# Designing an antibody Fv against a YHS domain-containing protein

The target is a YHS domain-containing protein from Chloroflexota, possibly a single domain of it: MSVAIDPVCGMEVEIHDEALTATIDVASLSVATQPGRTAGAPDPNVAGGERFWFCGRGCLLDFQDEPERFLDAGFQPSGM

The starting Fv, with heavy (H:) and light (L:) chains each numbered sequentially, is: VH: QVQLQQSGAELVRPGTSVKISCKASGYTFTDHYMGWVKQRPGHGLEWIGDIDPKDGKTNYNEKFKGKATLTADTSSSTAYMQLSSLTSEDSAVYFCATYIHSVAYWGQGTTLTVSS VL: DIQMTQSSSSFSVSLGDRTTITCKASEDLGNHLAWFQQKPGNAPRLLISGVSNLQTGVPSRFSGSGSGKDYTLSITSLQTEDVATYYCQQDRSATVTFGGGTKLEIK

Predicted complex (target, then binder):
């Protein structure tokens, strides 16, 4: 079983077909070239796109609203 | 100003289908998930599911799989919910809602009455 | 699914008094707990997100607290406009669920 880390809360998420996920065009974000920023999985269908997984709908909505905040190297996830 | 304008009240017979609309304005429609909530007297609030208008990806409450179908039309900035095989249990007020910069916005509600 | 229980369906409270509304979850929510207010004929209004984060325009007499499975909404110095039904909501999981609601009335 593959796992990913929810970029908002920092929890492990099992990767499967019905998992909550979003692909963001990270290459268009100012954080894209920041050393140590949080990285998603490369999306082969979107150049510069990165996929992220979420433990719950609240994390997905928070991330979608402010992706640069949660990808910033200085961001510390809450752990839940 | 952000607004979610829902279609008007519906009176329908059991066994039919209905499609409720939620027209969004005042923000970039494709940047925010659109959720749907059912409210019946005595049953409080039930989350039905949501849709990402950017690509049509949906997440459903298991209780509403097969009952509700969520779609979005980006050209009109309108989200839709279709309810099928209607019974009296589907009589309720239905709301659309979205979050924008940590603020929740709700449609005015659409009353559905299923009557034989 | 995470079940959300509000054990009291209604309270009668005097103007100016303090009241609390409780919400119990079947699983730990972390900070994924919100409170909504709804008045008859209106859509719900988000009051508090992330357990304790008061939304813009919500009076400071409202506050939220709790952790794990147990959460409270506090209202100090109750006003007539606070007569409403209050719902807790979790979005910790993929399926969002609400509590059954607590109706607040004035004696």
């Amino acid at each position: 079983m593959s796992v990913a880390i929810d970029p908002v809360c920092g929890m492990e998420v099992e990767i499967h077909d019905e998992a909550l996920t979003a692909t963001i065009d990270v290459a268009s974000l100012s954080v894209a070239t920041q050393p140590g920023r949080t990285a998603g999985a490369p999306d082969p269908n979107v150049a510069g796109g990165e996929r992220f997984w979420f433990c719950g709908r609240g994390c997905l909505l928070d991330f979608q609203d402010e992706p640069e905040r949660f990808l910033d190297a200085g961001f510390q996830p809450s752990g839940m | 100003q952000v607004q979610l304008q829902q279609s008007g009240a519906e009176l329908v017979r059991p066994g039919t289908s209905v499609k409720i609309s939620c027209k969004a304005s005042g923000y970039t429609f494709t940047d925010h998930y659109m959720g749907w909530v059912k409210q019946r007297p005595g049953h409080g609030l039930e989350w039905i599911g949501d849709i990402d208008p950017k690509d049509g990806k949906t997440n459903y409450n298991e209780k509403f799989k097969g009952k509700a179908t969520l779609t979005a039309d980006t050209s009109s900035s309108t989200a839709y919910m279709q309810l099928s095989s209607l019974t009296s249990e589907d009589s309720a007020v239905y709301f659309c809602a979205t979050y924008i910069h940590s603020v929740a916005y709700w449609g005015q509600g659409t009353t559905l009455t299923v009557s034989s | 699914d995470i079940q959300m229980t509000q054990s009291s369906s209604s309270f009668s409270v005097s103007l100016g008094d303090r009241t609390t509304i409780t919400c119990k979850a079947s699983e730990d929510l972390g900070n994924h707990l919100a409170w909504f207010q709804q008045k008859p004929g209106n859509a719900p209004r988000l009051l508090i997100s992330g357990v304790s984060n008061l939304q813009t325009g919500v009076p400071s007499r409202f506050s939220g607290s709790g952790s794990g499975k147990d959460y409270t909404l506090s209202i100090t110095s109750l006003q007539t406009e606070d007569v409403a039904t209050y719902y807790c909501q979790q979005d910790r999981s993929a399926t969002v669920t609400f509590g059954g609601g607590t109706k607040l009335e004035i004696k």

All structures and outcomes described here are model predictions, and none is an experimental measurement.

## Variant 1

H:p.Ile100Met replaces a CDR-H3 isoleucine that only grazes target Asp65. Predicted binding is about the same, so the starting design stays.

Methionine also just brushes Asp65, while elsewhere H:Asn59 gains a hydrogen bond to the backbone of target Glu18. Swapping hydrophobic side chains probably matters little at so marginal a contact.

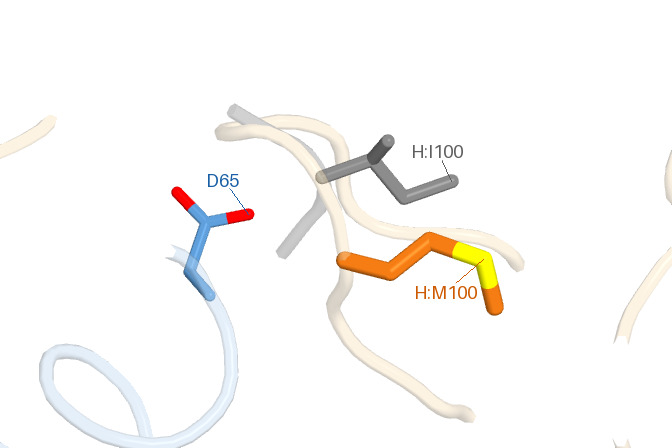
H:p.Ile100Met beside target Asp65, with the old side chain gray, the new one orange and the target blue. Each close-up shows one of several predicted models, with close polar atoms joined by dashes; the description keeps to bonds found in a majority of the models.

## Variant 2

H:p.His32Glu/H:p.His101Arg replaces two histidines. The first, in CDR-H1, lightly touches target Gln64, and the second, in CDR-H3, hydrogen-bonds through its backbone to target Asp65. Computed binding holds roughly steady, and neither replacement is kept.

H:Glu32 finds no steady partner, and H:Arg101 only skims Asp65. Placing opposite charges near each other does not guarantee a salt bridge.

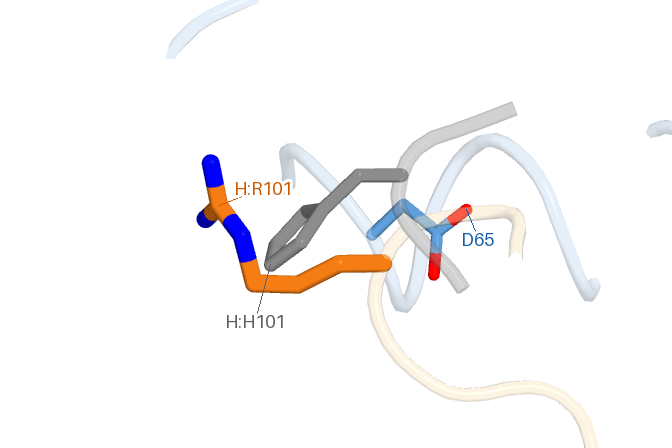
H:p.His101Arg beside target Asp65.

## Variant 3

H:p.Asp50Asn/H:p.Ser102Asn changes a CDR-H2 aspartate that packs against target Arg57 and forms a salt bridge with it, and a CDR-H3 serine whose backbone bonds to target Asp65. Predicted binding is far weaker than for the starting design.

The Fv can no longer be placed reliably on the target. Asparagine has roughly aspartate's shape without its charge, so losing the salt bridge is a plausible cause, although the serine replacement may contribute.

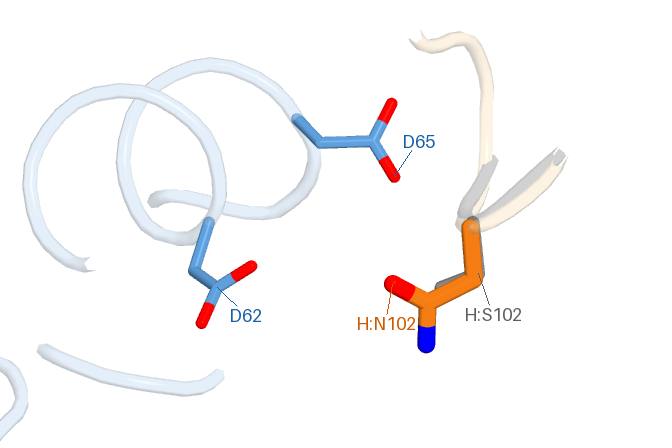
H:p.Ser102Asn overlaid on the earlier design's pose, with target Asp62 and Asp65.

## Variant 4

H:p.Asp50Glu/L:p.Asp91Glu lengthens two acidic side chains. H:Asp50 pairs with target Arg57, while L:Asp91 in CDR-L3 rests against target Gly58 and shares a backbone hydrogen bond with it. The result is a large predicted loss.

No dependable binding arrangement emerges. Both charges are preserved, which suggests that at least one site has little room for an extra methylene group.

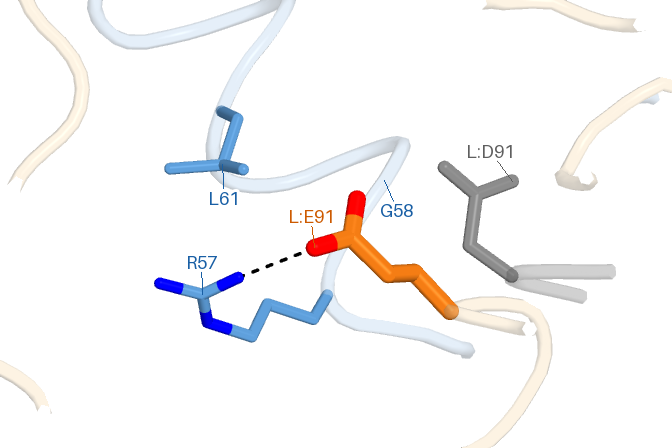
L:p.Asp91Glu with target Arg57, Gly58 and Leu61.

## Variant 5

L:p.Arg92Thr/L:p.Ala94Tyr alters CDR-L3, where the arginine brushes target Met11, Cys55, Gly56 and Met80, and the alanine sits against target Leu20. Computed binding goes down sharply, leaving the starting design in place.

The modelled complex is too uncertain to assign contacts. Tyrosine may be too bulky for the alanine's space, but its effect cannot be separated from the arginine's removal.

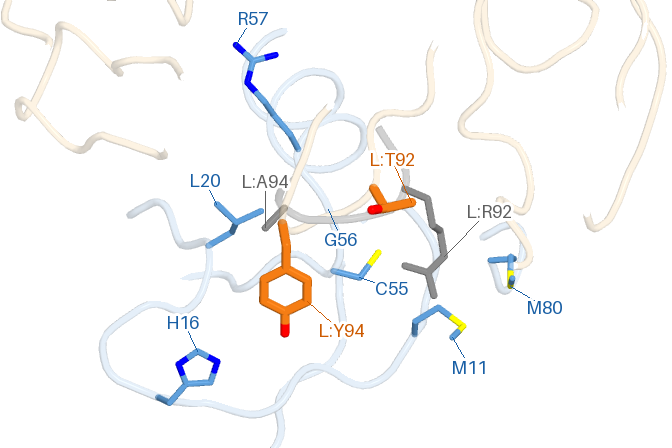
L:p.Arg92Thr/L:p.Ala94Tyr overlaid on the earlier pose, with target residues including Met11, Leu20, Arg57 and Met80.

## Variant 6

H:p.His32Arg changes only the CDR-H1 histidine that grazes target Gln64. Predicted binding is stronger, and this becomes the best design so far.

Arginine hydrogen-bonds to the Gln64 backbone and forms a salt bridge with target Asp65. Its length and positive guanidinium group probably let it engage this helical, acidic patch better than the shorter, mostly neutral histidine.

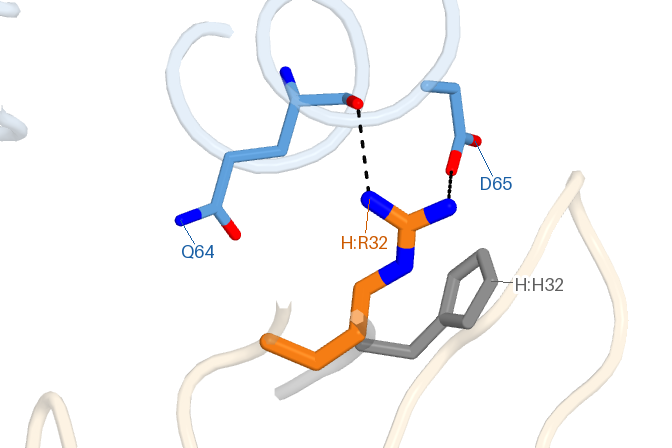
H:p.His32Arg with target Gln64 and Asp65.

## Variant 7

H:p.Arg32Lys exchanges that arginine, bonded to target Gln64 and Asp65, for another positive residue. Predicted affinity is lower, so arginine stays.

Lysine makes both the hydrogen bond and the salt bridge. H:Tyr33 even gains contacts with Gln64, and H:Asn59 with target Leu20, so the contacts do not explain the loss. The broader guanidinium group may offer better bonding geometry than lysine's amine.

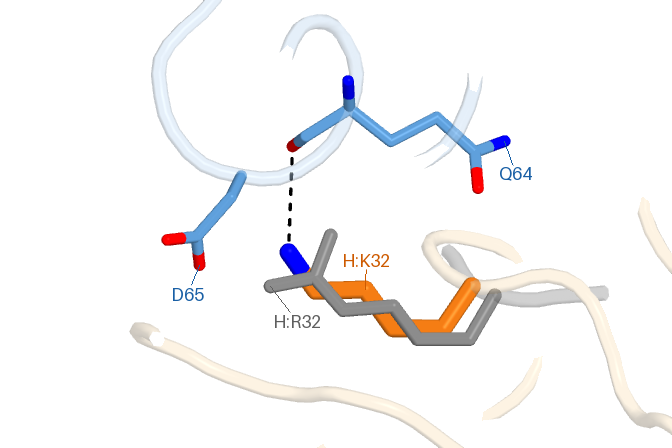
H:p.Arg32Lys with target Gln64 and Asp65.

## Variant 8

H:p.Arg32Tyr puts an aromatic ring in place of the same arginine that links target Gln64 and Asp65. Computed binding goes down, and arginine is again retained.

Tyrosine makes only glancing contact with Gln64. H:Asn59 now meets target Leu20 and H:Ser102 adds a hydrogen bond to Asp65, but these apparently cannot make up for the arginine's interactions.

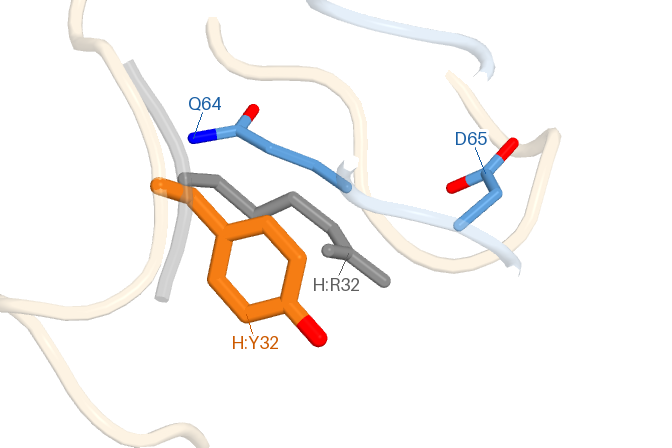
H:p.Arg32Tyr with target Gln64 and Asp65.

## Variant 9

L:p.His32Tyr/L:p.Asp91His changes two residues lying against target Gly58. In the best design so far, L:Asp91 also contacts target Arg57 and bonds backbone to backbone with both. The pair brings a predicted gain and is carried forward.

L:Tyr32 in CDR-L1 covers target Gly58, Asp62 and Met80 and hydrogen-bonds to Asp62. L:His91 keeps the Arg57 packing and the Gly58 bond. Elsewhere, contacts with target Gln64 and Met80 grow, while some Arg57 packing and the H:Ser102 bond to target Asp65 disappear. Tyrosine's longer reach is a plausible contributor, though neither replacement is tested alone.

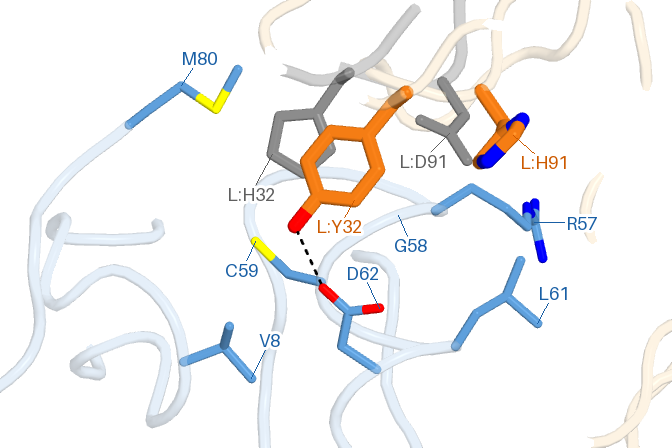
L:p.His32Tyr/L:p.Asp91His with target residues including Arg57, Gly58, Asp62 and Met80.

## Variant 10

H:p.Asp50Trp replaces the salt-bridge partner of target Arg57. Predicted affinity is much lower than for the best design so far.

The model finds no convincing placement for the Fv. Tryptophan removes the charge and adds considerable bulk. Together with the asparagine and glutamate variants, this suggests that the site needs both negative charge and a short side chain.

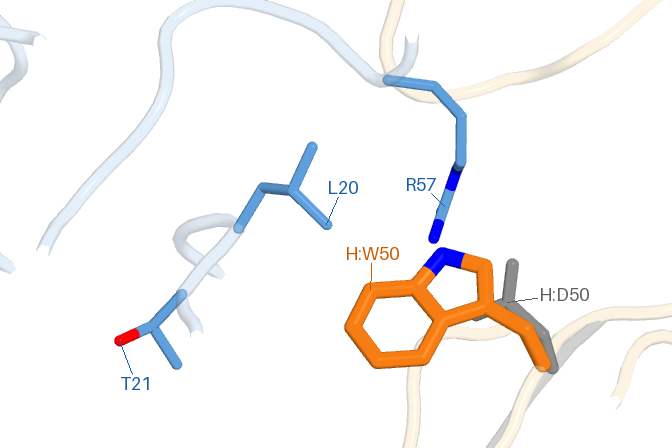
H:p.Asp50Trp overlaid on the earlier pose, with target Leu20, Thr21 and Arg57.

## Variant 11

H:p.Ile100Ser/L:p.Ser93Gly shrinks the isoleucine that skims target Asp65 and the CDR-L3 serine that shares a backbone hydrogen bond with target Arg57. A large predicted loss follows, and both replacements are dropped.

H:Ser100 gains a hydrogen bond to Asp65 and L:Gly93 keeps the backbone bond, but H:Asp31 and H:Arg32 lose their hold on target Gln64. Isoleucine may support the neighboring loop, or glycine may loosen CDR-L3. A new hydrogen bond can come with costs elsewhere.

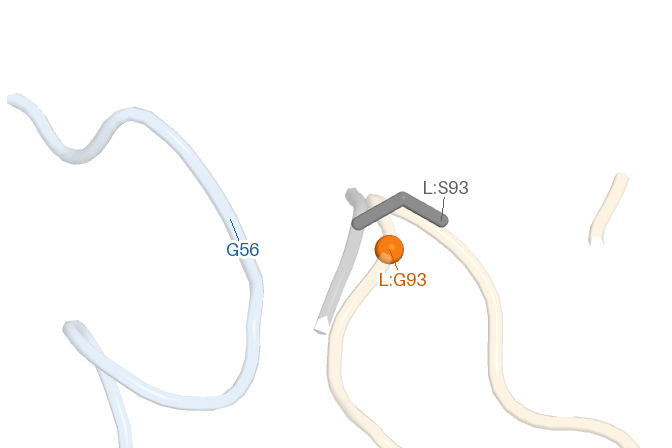
L:p.Ser93Gly beside target Gly56.

## Variant 12

H:p.Asp52Asn/H:p.Tyr99Trp changes a CDR-H2 aspartate in faint contact with target Thr21 and Ala22, and a CDR-H3 tyrosine resting on target Leu61. Predicted binding is essentially unchanged, and the pair is not adopted.

H:Asn52 still brushes Thr21, and H:Trp99 takes over the Leu61 contact, which may explain the tolerance. Some hydrogen bonding and packing are lost elsewhere, and H:Lys57 nears the like-charged target Arg51, with no evident net cost.

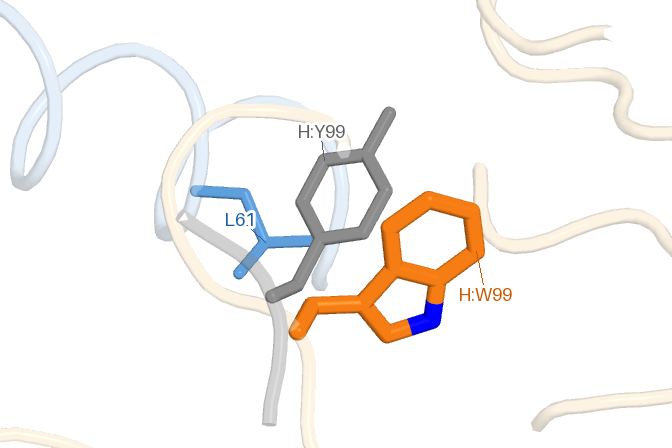
H:p.Tyr99Trp beside target Leu61.

## Variant 13

H:p.Tyr99Asp/L:p.Gly30Asn replaces the same tyrosine on target Leu61, along with a CDR-L1 glycine that has no stable target contact. Computed binding goes up, making this the best design so far.

H:Asp99 still lies against Leu61, and L:Asn30 just reaches target Met80. H:Asp31 loses its bond to target Gln64, and L:His91 its packing against target Arg57. These contacts do not explain the gain, and either replacement could be responsible.

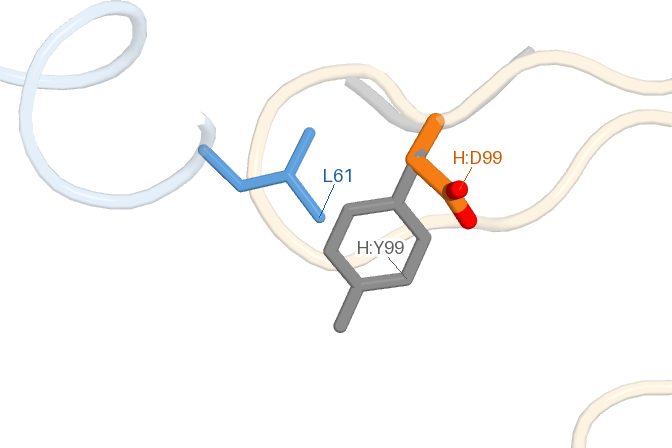
H:p.Tyr99Asp beside target Leu61.

## Variant 14

L:p.Asn30Tyr/L:p.Val96Lys enlarges two residues with light contacts, the asparagine to target Met80 and the CDR-L3 valine to target Arg57. Predicted binding is far weaker, so neither is kept.

The bound position becomes uncertain. Lysine would bring a positive charge near Arg57 and might disturb its pairing with H:Asp50, although crowding by the tyrosine is also possible.

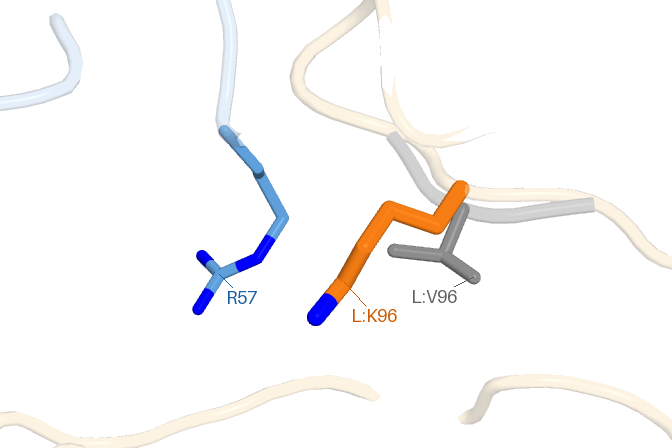
L:p.Val96Lys overlaid on the earlier pose, with target Arg57.

## Variant 15

H:p.Tyr33Arg/H:p.Ile100Leu replaces a CDR-H1 tyrosine that lies across target Leu20 and Leu60 and bonds to the target Thr21 backbone, plus the isoleucine grazing target Asp65. The outcome is a predicted loss, and the pair is set aside.

H:Arg33 contacts target Leu60 and Gln64 but approaches the positive target Arg57, while H:Leu100 has no steady contact. H:Arg32 loses its Gln64 and Asp65 interactions, and H:Asp99 nears the like-charged Asp65. Repulsion and lost bonds probably outweigh new H:His101 contacts with target Leu61 and Asp62.

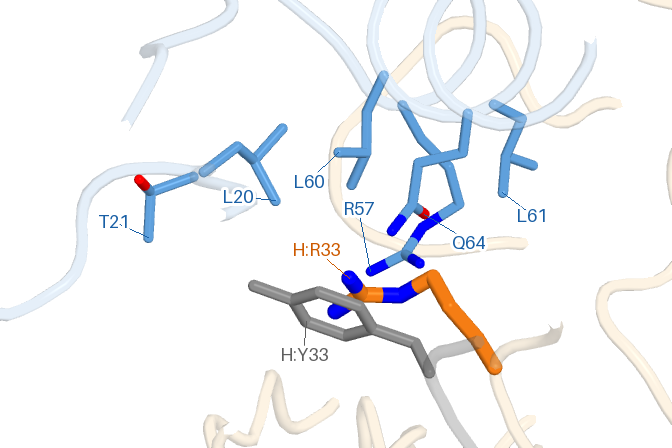
H:p.Tyr33Arg with target Leu20, Thr21, Arg57, Leu60, Leu61 and Gln64.

## Variant 16

L:p.Tyr32Glu replaces the tyrosine that covers target Gly58 and Asp62 and hydrogen-bonds to the latter. Computed binding goes down steeply, and tyrosine stays.

Glutamate bonds instead to the backbone of target Arg57 and Gly58. L:His91 loses its Gly58 bond, H:Tyr33 its contact with target Leu20, and H:Asn59 its bond to target Glu18. A carboxylate cannot donate a hydrogen bond to Asp62, and its new partners may pull the interface out of alignment.

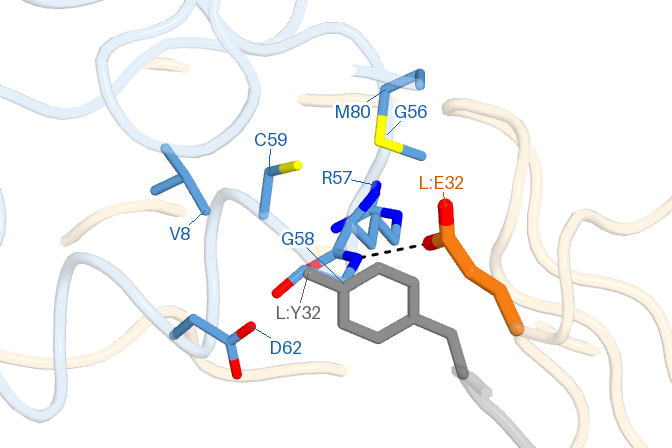
L:p.Tyr32Glu with target residues including Arg57, Gly58, Asp62 and Met80.

## The final design

The overall best is variant 13, which carries H:p.His32Arg/H:p.Tyr99Asp/L:p.Gly30Asn/L:p.His32Tyr/L:p.Asp91His. Its predicted binding is far stronger than that of the starting design, and its interface is modelled with confidence.

Its sequence is: VH: QVQLQQSGAELVRPGTSVKISCKASGYTFTDRYMGWVKQRPGHGLEWIGDIDPKDGKTNYNEKFKGKATLTADTSSSTAYMQLSSLTSEDSAVYFCATDIHSVAYWGQGTTLTVSS VL: DIQMTQSSSSFSVSLGDRTTITCKASEDLNNYLAWFQQKPGNAPRLLISGVSNLQTGVPSRFSGSGSGKDYTLSITSLQTEDVATYYCQQHRSATVTFGGGTKLEIK

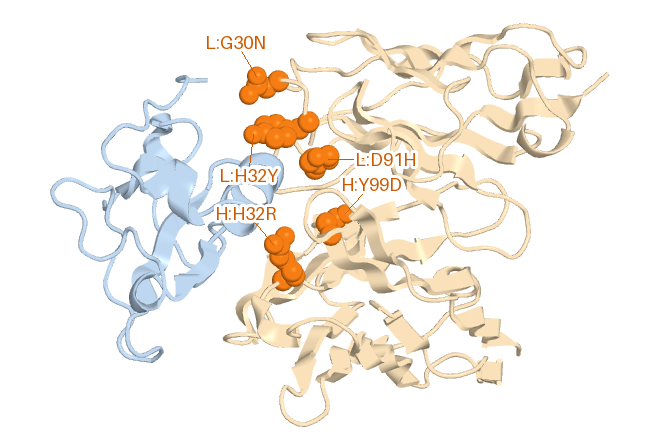
The final complex, with the target pale blue, the binder pale orange and side chains that differ from the start as orange spheres.

## What this target wants from a binder

The predictions favor a short acid at H:50 for target Arg57, arginine at H:32 for target Gln64 and Asp65, and tyrosine at L:32 for target Gly58 and Asp62. Single replacements support each choice, and at H:32 even lysine falls short.

Paired replacements give less certain support for tyrosine at H:33 over target Leu20 and Leu60, a hydrophobic residue at H:100, and a CDR-L3 that holds the backbones of L:His91 and L:Ser93 against target Gly58 and Arg57. H:99 needs no aromatic ring to meet target Leu61. Salt bridges from H:Asp55 to target Arg51 and from H:Lys65 to target Glu18 also appear in the final model but remain untested.

The predictions argue against neutralizing or enlarging H:Asp50 and against glutamate at L:32. More tentatively, they disfavor bulk at L:94, glycine at L:93, and positive charge at H:33 or L:96, close to target Arg57.